# Changing a nanobody against a nucleotidyl transferase domain protein

Target sequence: MKIHQKIVNELVEKYKKDKSTIAINLFGSLARGEERPNSDVDIEIISENVRKWRLLKKKKYGIEIDLVICPKEHLIYQFEKYPYLCYDYLNEKIIYDPKDFMKNLKRNIKKYFDKNSKIVKFWKNKLKIMKKNKAMGQDPKDAIKSYDEAEIKFSREHKVTRDYFRK

Starting nanobody (VHH) sequence: EVQLQASGGGLVQAGGSLRLSCAASRSISDAISMGWYRQAPGKQRELVASIDSRGNTNYPDSVKGRFAISRDNAENTVYLQMNSLKPEDTAVYYCNTRFTRGGVFWGQGTQVTVSS

Here is the predicted structure of the unmutated complex.
């Protein structure tokens, strides 16, 4: 078992025991199957009773861990207000989702992007460029610039209604 | 939740300087980026400056060389030093933070008015 999978298994077993845990997802390179030996573990815990969004940076076995603790309502708010920034949720790997919360939300995020092909084209192009640059060992400035560009291009024109959450 | 408070705006003559501050209610040391945007009436919001966790900055050509963004993680504050101000810099200025995985937070705007 690879060291990344060992870390993921330990975190999943820990948070599955917490009754407030609604879902556990991988994001980043591990979720896409693009990890390198020194890649971070990027993991998100969706929680019912946590009041604040938190990012906890940890290290285990020499591997950096980005552990996000996300309130359920924060994730809903994020999609309502900034749907055009949520493209990477389509690439996440759902590890634990016993009541289908993330499955249903991911379907609604896909429905948004199916109606917004210009935004999909933007992100596909930017991810292609960022993947090429990372393989060449270049600075990740382009990733940050891509989020700034998306905000400028798409924030005025996009609203998401509560209909995306009615199921 | 991160609350952001932008301040330091005001009226200034062309050629003058202003320093904007954006104070965060929590640590910004783990933010992917902090940024300043501006919007004039009837215009699209535009990036003015951003700075990432490694100190890399990004500026549009319209402000490059005149504006400088900096961050103070100990005070959870990001600054925008604006020099050689022009009437076309007149706008409401907004700060934001970006964290990984849905952690995007915006402040209230602060008005900057540059008289000719």
């Amino acid at each position: 078992m690879k060291i990344h999978q060992k870390i993921v298994n330990e975190l999943v077993e820990k948070y599955k025991k917490d009754k407030s845990t609604i879902a556990i997802n991988l994001f980043g390179s591990l979720a896409r199957g693009e990890e390198r030996p020194n890649s971070d573990v990027d993991i998100e815990i969706i929680s019912e009773n946590v009041r604040k969004w938190r990012l906890l940076k940890k290290k285990k076995y020499g591997i950096e861990i980005d552990l996000v603790i996300c309130p359920k309502e924060h994730l809903i708010y994020q999609f309502e207000k900034y749907p055009y920034l949520c493209y990477d949720y389509l690439n996440e790997k759902i590890i634990y989702d016993p009541k289908d919360f993330m499955k249903n939300l991911k379907r609604n995020i896909k429905k948004y992007f199916d109606k917004n092909s210009k935004i999909v084209k933007f992100w596909k192009n930017k991810l292609k460029i960022m993947k090429k640059n990372k393989a060449m060992g270049q600075d990740p400035k382009d990733a940050i610039k891509s989020y700034d560009e998306a905000e400028i291009k798409f924030s005025r024109e996009h609203k998401v209604t509560r209909d995306y959450f009615r199921k | 939740e991160v609350q952001l408070q932008a301040s330091g705006g005001g009226l200034v003559q062309a050629g003058g300087s202003l320093r904007l501050s954006c104070a965060a209610s929590r640590s910004i040391s783990d933010a992917i980026s902090m940024g300043w945007y501006r919007q004039a009436p009837g215009k699209q919001r535009e990036l003015v400056a951003s700075i990432d966790s490694r100190g890399n900055t990004n500026y549009p050509d319209s402000v490059k060389g005149r504006f400088a963004i900096s961050r103070d993680n100990a005070e959870n504050t990001v600054y925008l030093q604006m020099n050689s101000l022009k009437p076309e810099d007149t706008a409401v200025y907004y700060c934001n933070t970006r964290f990984t995985r849905g952690g995007v937070f915006w402040g209230q705007g602060t008005q900057v008015t540059v008289s000719s």

The target is an archaeal protein containing a polymerase nucleotidyl transferase domain. Its site combines hydrophobic and aromatic residues (F27, W53, L55, Y82, L85, Y89, I144) with acidic ones (E44, D88, E92, D148, E151) and the basic K57. The binder meets it with all three CDR loops and part of its framework. Numbering is sequential along each chain and follows no antibody scheme.

None of these binders has been made or tested, so all structures and binding outcomes are computed predictions. Each step changes the working design, the best so far, and is compared with it.

## Step 1: S33I

Q: Binder S33, in CDR1, only grazes target I144. Is the S33I variant predicted to bind worse than the working design?

A: No, they are comparable, and the change is not kept. I33 packs against target I144, and binder V104 gains contact with target Y82, but the added packing brings no clear benefit.

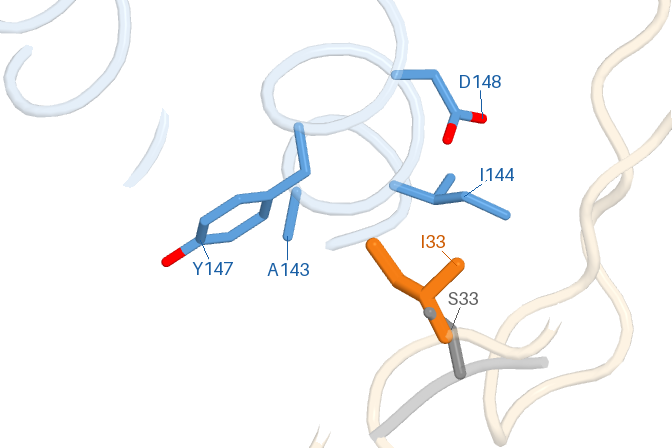
S33I beside target I144, Y147 and D148, with the old side chain in gray, the new one in orange and target residues in blue. In every panel, a dashed line is a polar contact in that particular model; some don't hold up in repeat predictions, and the text doesn't count them.

## Step 2: D30L + R54N

Q: Binder D30, in CDR1, rests against target K57, while R54, in CDR2, brushes target P140. Following D30L + R54N, how does the binder compare with the working design?

A: It is predicted to bind far worse, and the pair is dropped. No reliable bound structure emerges. Losing a negative charge beside target K57 may matter, but this step cannot separate the two changes.

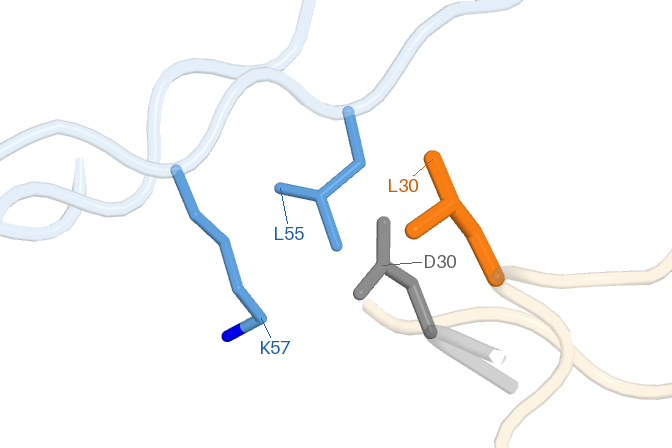
D30L with target L55 and K57.

## Step 3: S33I + F99M

Q: Binder S33 lightly touches target I144, and F99, in CDR3, lies against target W53. Does S33I + F99M do anything to binding?

A: Yes, it greatly weakens predicted binding and is discarded. The binder cannot be placed with confidence. Since S33I alone is neutral, F99M is the likely cause, perhaps because flexible methionine cannot reproduce the packing of two aromatic rings.

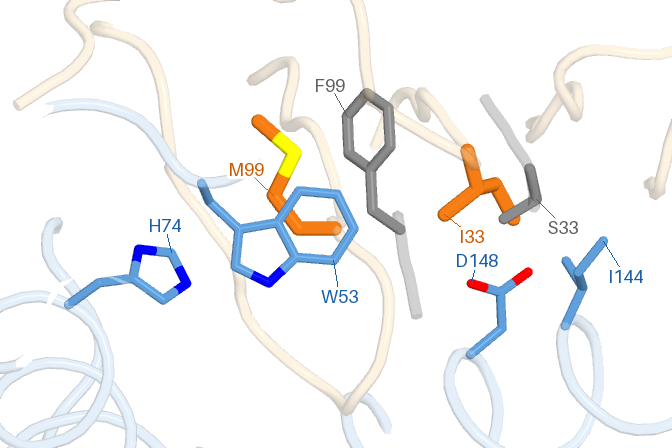
S33I + F99M with target W53, H74, I144 and D148.

## Step 4: F99I

Q: The ring of binder F99 meets W53 on a target strand. If we swap in F99I, does the binder hold on any differently?

A: Yes, its predicted hold is far weaker, so F99 stays. The variant has no dependable modelled position. Isoleucine and methionine are both hydrophobic, which suggests that this spot needs the shape of a flat ring as well.

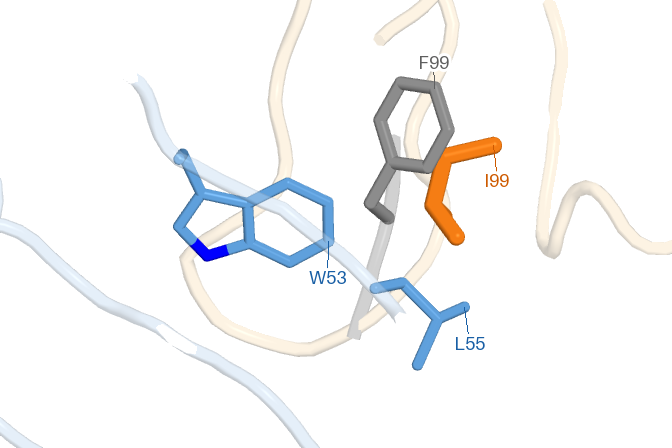
F99I with target W53 and L55.

## Step 5: R98L + R101V

Q: In CDR3, binder R98 packs against target Y147 and forms a salt bridge with D148. Binder R101 lies against target F27, E44, V68 and Y89, with salt bridges to E44, D88 and E92. Briefly: R98L + R101V and binding?

A: The pair severely impairs predicted binding and is dropped. No convincing complex is found. Nonpolar side chains probably leave the target's acidic groups without partners, though each change's share is unknown.

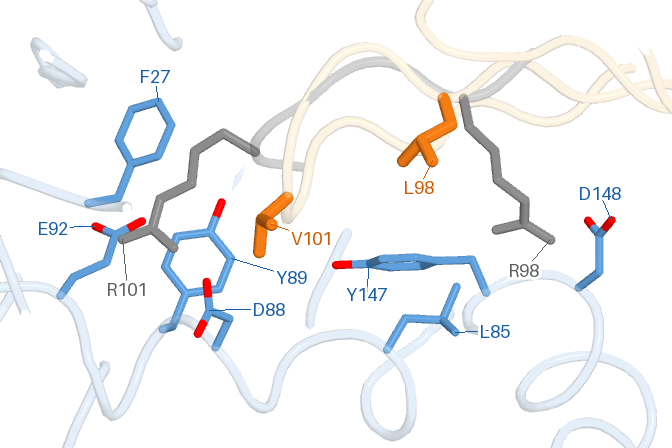
R98L + R101V with target D88, Y89, E92, Y147 and D148.

## Step 6: T100L + G102A

Q: In CDR3, binder T100 contacts target L55, and G102 skims target H74, Q78 and Y89. Is the T100L + G102A variant worse at binding than the working design?

A: No, the predictions are comparable, and the working design stands. L100 packs against target F27 and W53 instead of L55, while A102 grazes target Q78 and Y89. Binder V104 gains packing with target Y82, and binder R101 loses packing with target E44. These gains and losses may cancel.

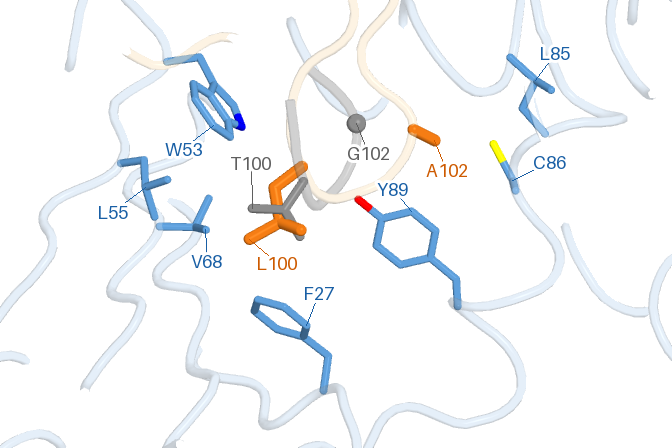
T100L + G102A with target F27, W53, L55 and Y89.

## Step 7: D30R

Q: Binder D30 sits against K57 on a target strand. Following D30R, how does binding compare with that of the working design?

A: It is predicted to be far worse, so D30 stays. There is no trustworthy structure to inspect, but placing a positive charge beside a lysine plausibly turns attraction into repulsion.

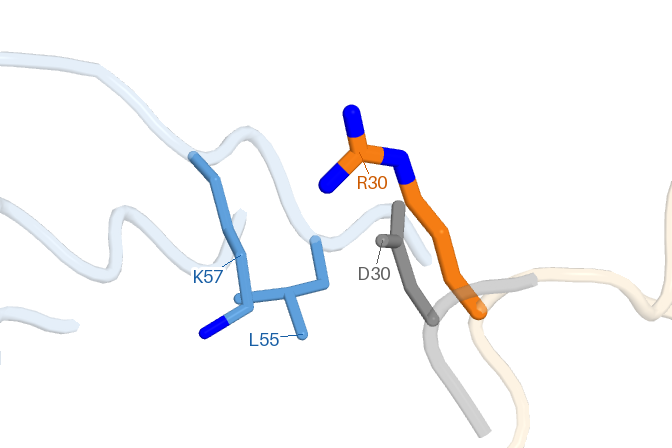
D30R with target L55 and K57.

## Step 8: D30E + R101G

Q: Binder D30 contacts target K57, while binder R101 reaches along target F27, V68 and Y89 to E44, D88 and E92. Does D30E + R101G affect binding at all?

A: Yes, it weakens predicted binding and is not kept. E30 retains both the charge and the contact with target K57. G101 forms no salt bridges and only brushes its surroundings. The emptied space at 101 seems the likelier cause, although neither change is tried alone.

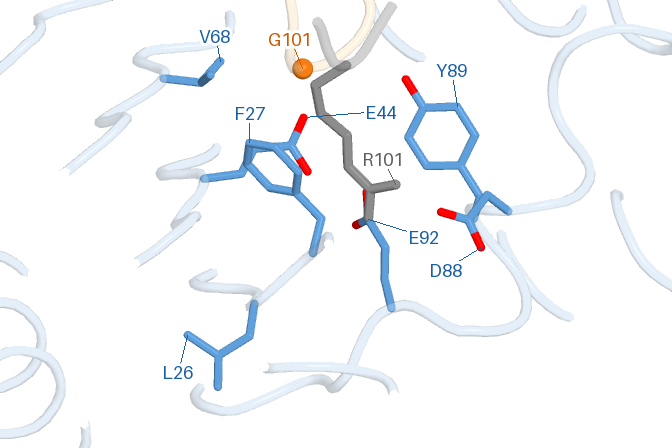
R101G with target F27, E44, D88, Y89 and E92.

## Step 9: S33T + T100L

Q: Binder S33 just reaches target I144, and binder T100 leans on target L55. With S33T + T100L swapped in, does the binder hold on any differently?

A: Yes, its predicted hold is weaker, and the pair is set aside. T33 packs against target I144, and L100 again shifts to target F27 and W53. Similar contacts accompany neutral outcomes in steps 1 and 6, so they do not explain this loss.

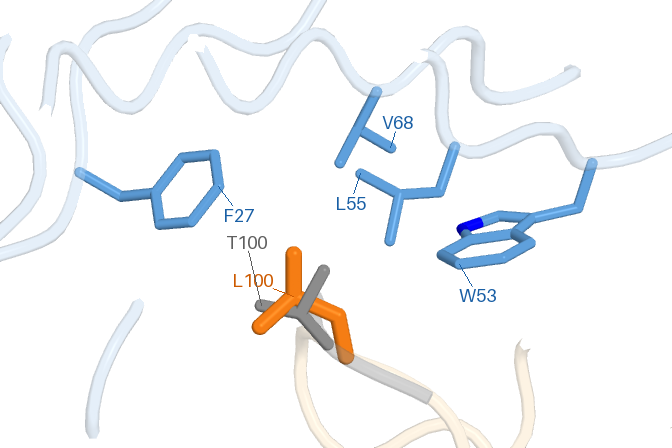
T100L with target F27, W53, L55 and V68.

## Step 10: G102L

Q: Binder G102 makes only glancing contact with target H74, Q78 and Y89, all in helices. Briefly: G102L and binding?

A: It sharply impairs predicted binding, so glycine stays. The bound arrangement becomes uncertain. Leucine probably needs more room than this part of the loop has, whereas the smaller alanine is tolerated in step 6.

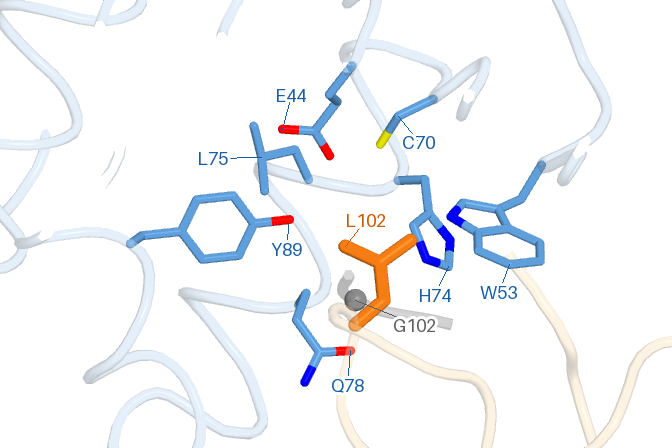
G102L with target W53, H74, Q78 and Y89.

## Step 11: R54K + V104I

Q: Binder R54 grazes target P140, and V104, in CDR3, scarcely reaches target Q78, Y82 and L85. Is the R54K + V104I variant worse at binding than the working design?

A: No, it is predicted to bind better and becomes the working design. I104 packs against target Y82 and L85 and makes a backbone hydrogen bond to Q78, while K54 only brushes target D139 and P140.

Elsewhere, binder Y37 and L47 gain packing with target E151 and I152, respectively. Binder N58 gains a hydrogen bond to target D148, and binder R101 loses its salt bridge to target E44. Fuller hydrophobic contact at 104 may explain the improvement, but the credit belongs to the pair.

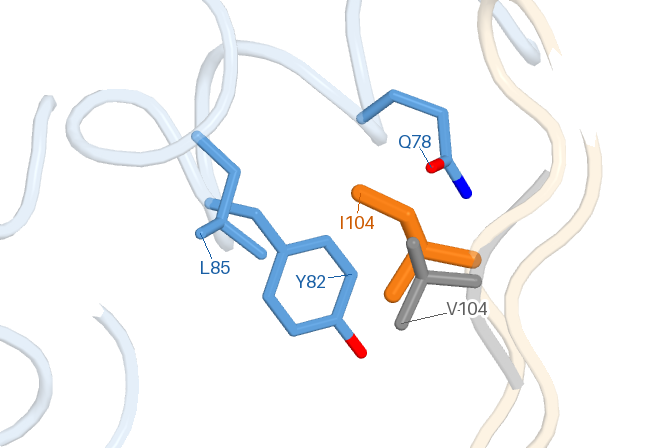
V104I with target Q78, Y82 and L85.

## Step 12: G102H

Q: Binder G102 now makes a backbone hydrogen bond to target H74. Following G102H, how does the binder compare with the working design?

A: It is predicted to bind far worse, and the change is dropped. H102 keeps that bond and packs against target Y89, while binder N58 loses its bond to target D148. The contacts hardly explain so large a loss, but crowding would fit both this result and G102L.

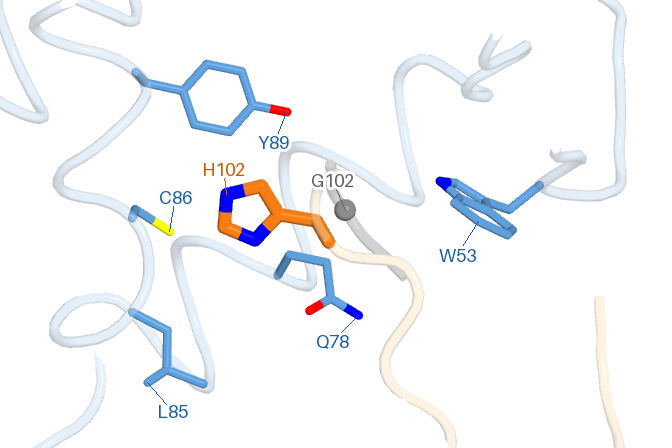
G102H with target W53, Q78, L85 and Y89.

## Step 13: I104Y

Q: Binder I104 rests on target Y82 and L85, with a backbone hydrogen bond to Q78. Does I104Y do anything to binding?

A: Yes, it strengthens predicted binding and joins R54K in the working design. Y104 preserves those contacts and adds packing against target Q78, although the bond from binder N58 to target D148 is lost. The broad ring probably covers this helical surface more fully than isoleucine does.

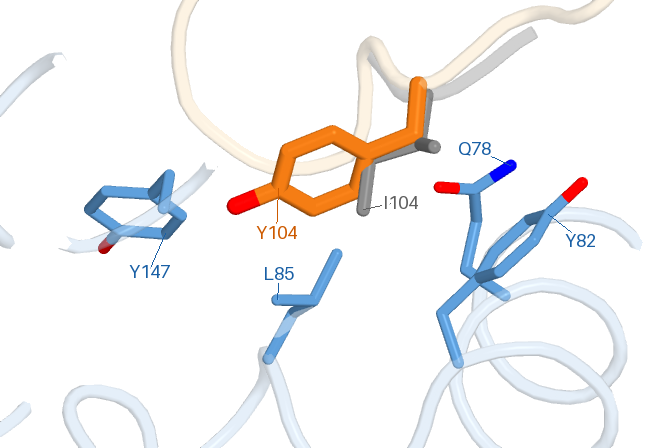
I104Y with target Q78, Y82, L85 and Y147.

## Step 14: G102S + Y104H

Q: Binder G102 has its backbone bond to target H74, and binder Y104 covers target Q78, Y82 and L85. If we swap in G102S + Y104H, does the binder hold on any differently?

A: Yes, its predicted hold is far weaker, and neither change is kept. S102 trades the bond to target H74 for packing and a hydrogen bond with W53, while H104 loses packing against target Q78. Binder T100 loses its packing with target L55, and binder R101 its backbone bond to target W53. CDR3 may have shifted, through either change or both.

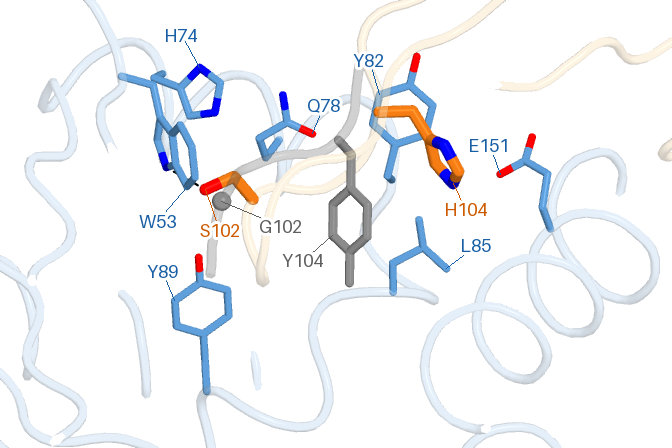
G102S + Y104H with target W53, H74, Q78, Y82 and L85.

## Step 15: D30S + S50G

Q: Binder D30 lies against target K57, and S50, in CDR2, hydrogen-bonds to target D148. Briefly: D30S + S50G and binding?

A: The pair greatly impairs predicted binding and is discarded. S30 only skims target L55 and K57, and G50 has no hydroxyl to offer target D148. Binder E1 gains contact with target K52. Either lost polar interaction could account for the decline.

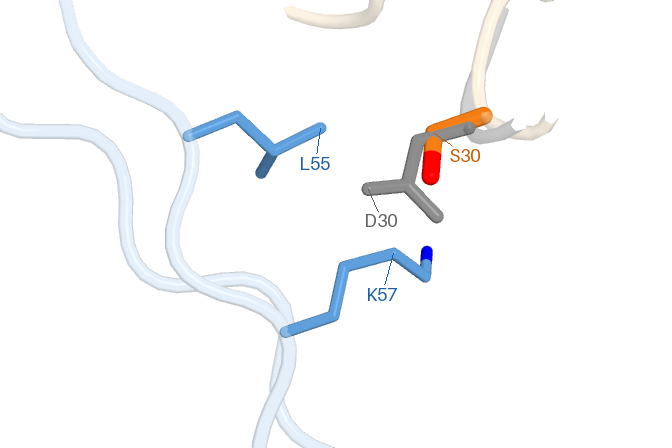
D30S with target L55 and K57.

## Step 16: R101N

Q: Binder R101 packs against target F27 and Y89, with salt bridges to D88 and E92 and a backbone hydrogen bond to W53. Is the R101N variant worse at binding than the working design?

A: No, they are predicted to be comparable, and R101 stays. N101 keeps the packing and backbone bond, adds packing with target E44, and hydrogen-bonds to target E44 and E92. Binder N58 regains its bond to target D148. Hydrogen bonds apparently stand in for the salt bridges, so a positive charge seems optional here.

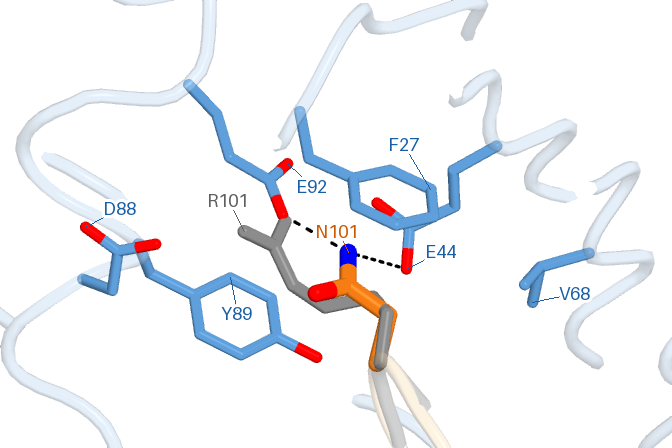
R101N with target F27, E44, D88, Y89 and E92.

## The final design: R54K + V104Y

The best design overall is: EVQLQASGGGLVQAGGSLRLSCAASRSISDAISMGWYRQAPGKQRELVASIDSKGNTNYPDSVKGRFAISRDNAENTVYLQMNSLKPEDTAVYYCNTRFTRGGYFWGQGTQVTVSS

It is predicted to bind far better than the starting nanobody, with moderate confidence in the modelled interface. In this final model, binder K54 forms a salt bridge with target D139.

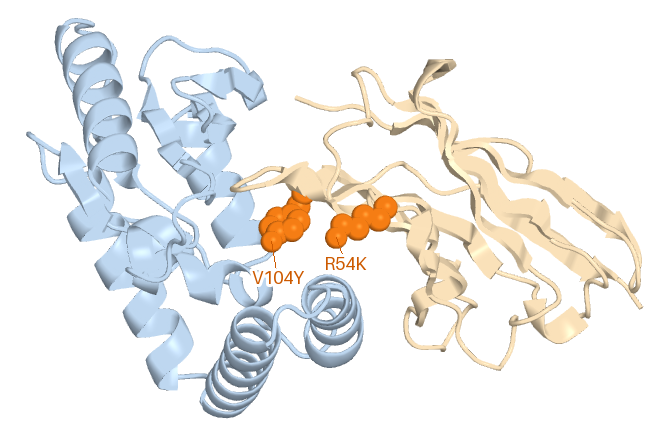
The whole final complex, with the target in pale blue, the binder in pale orange and the R54K and V104Y side chains as orange spheres.

## What this target wants from a binder

The predictions favor a CDR3 with phenylalanine at 99 against target W53 and tyrosine at 104 across target Q78, Y82 and L85. Between them, binder position 101 suits a polar side chain that reaches the target's acidic cluster, with arginine and asparagine performing alike. Position 102 suits glycine, with alanine tolerated alongside T100L.

Outside CDR3, the predictions favor an acidic residue at binder position 30 beside target K57. The best model also retains hydrogen bonds from binder Y37 and S50 to target D148, and packing of binder R98 against target Y147. Framework R45 and W106 meet target E151. None of these supporting residues is changed on its own, so their individual importance is uncertain.

The predictions argue against a positive charge at binder position 30, losing the ring at 99, adding bulk at 102, or making 98 and 101 nonpolar together. Larger hydrophobic side chains at 33 and 100 create new contacts but bring no predicted gain in binding.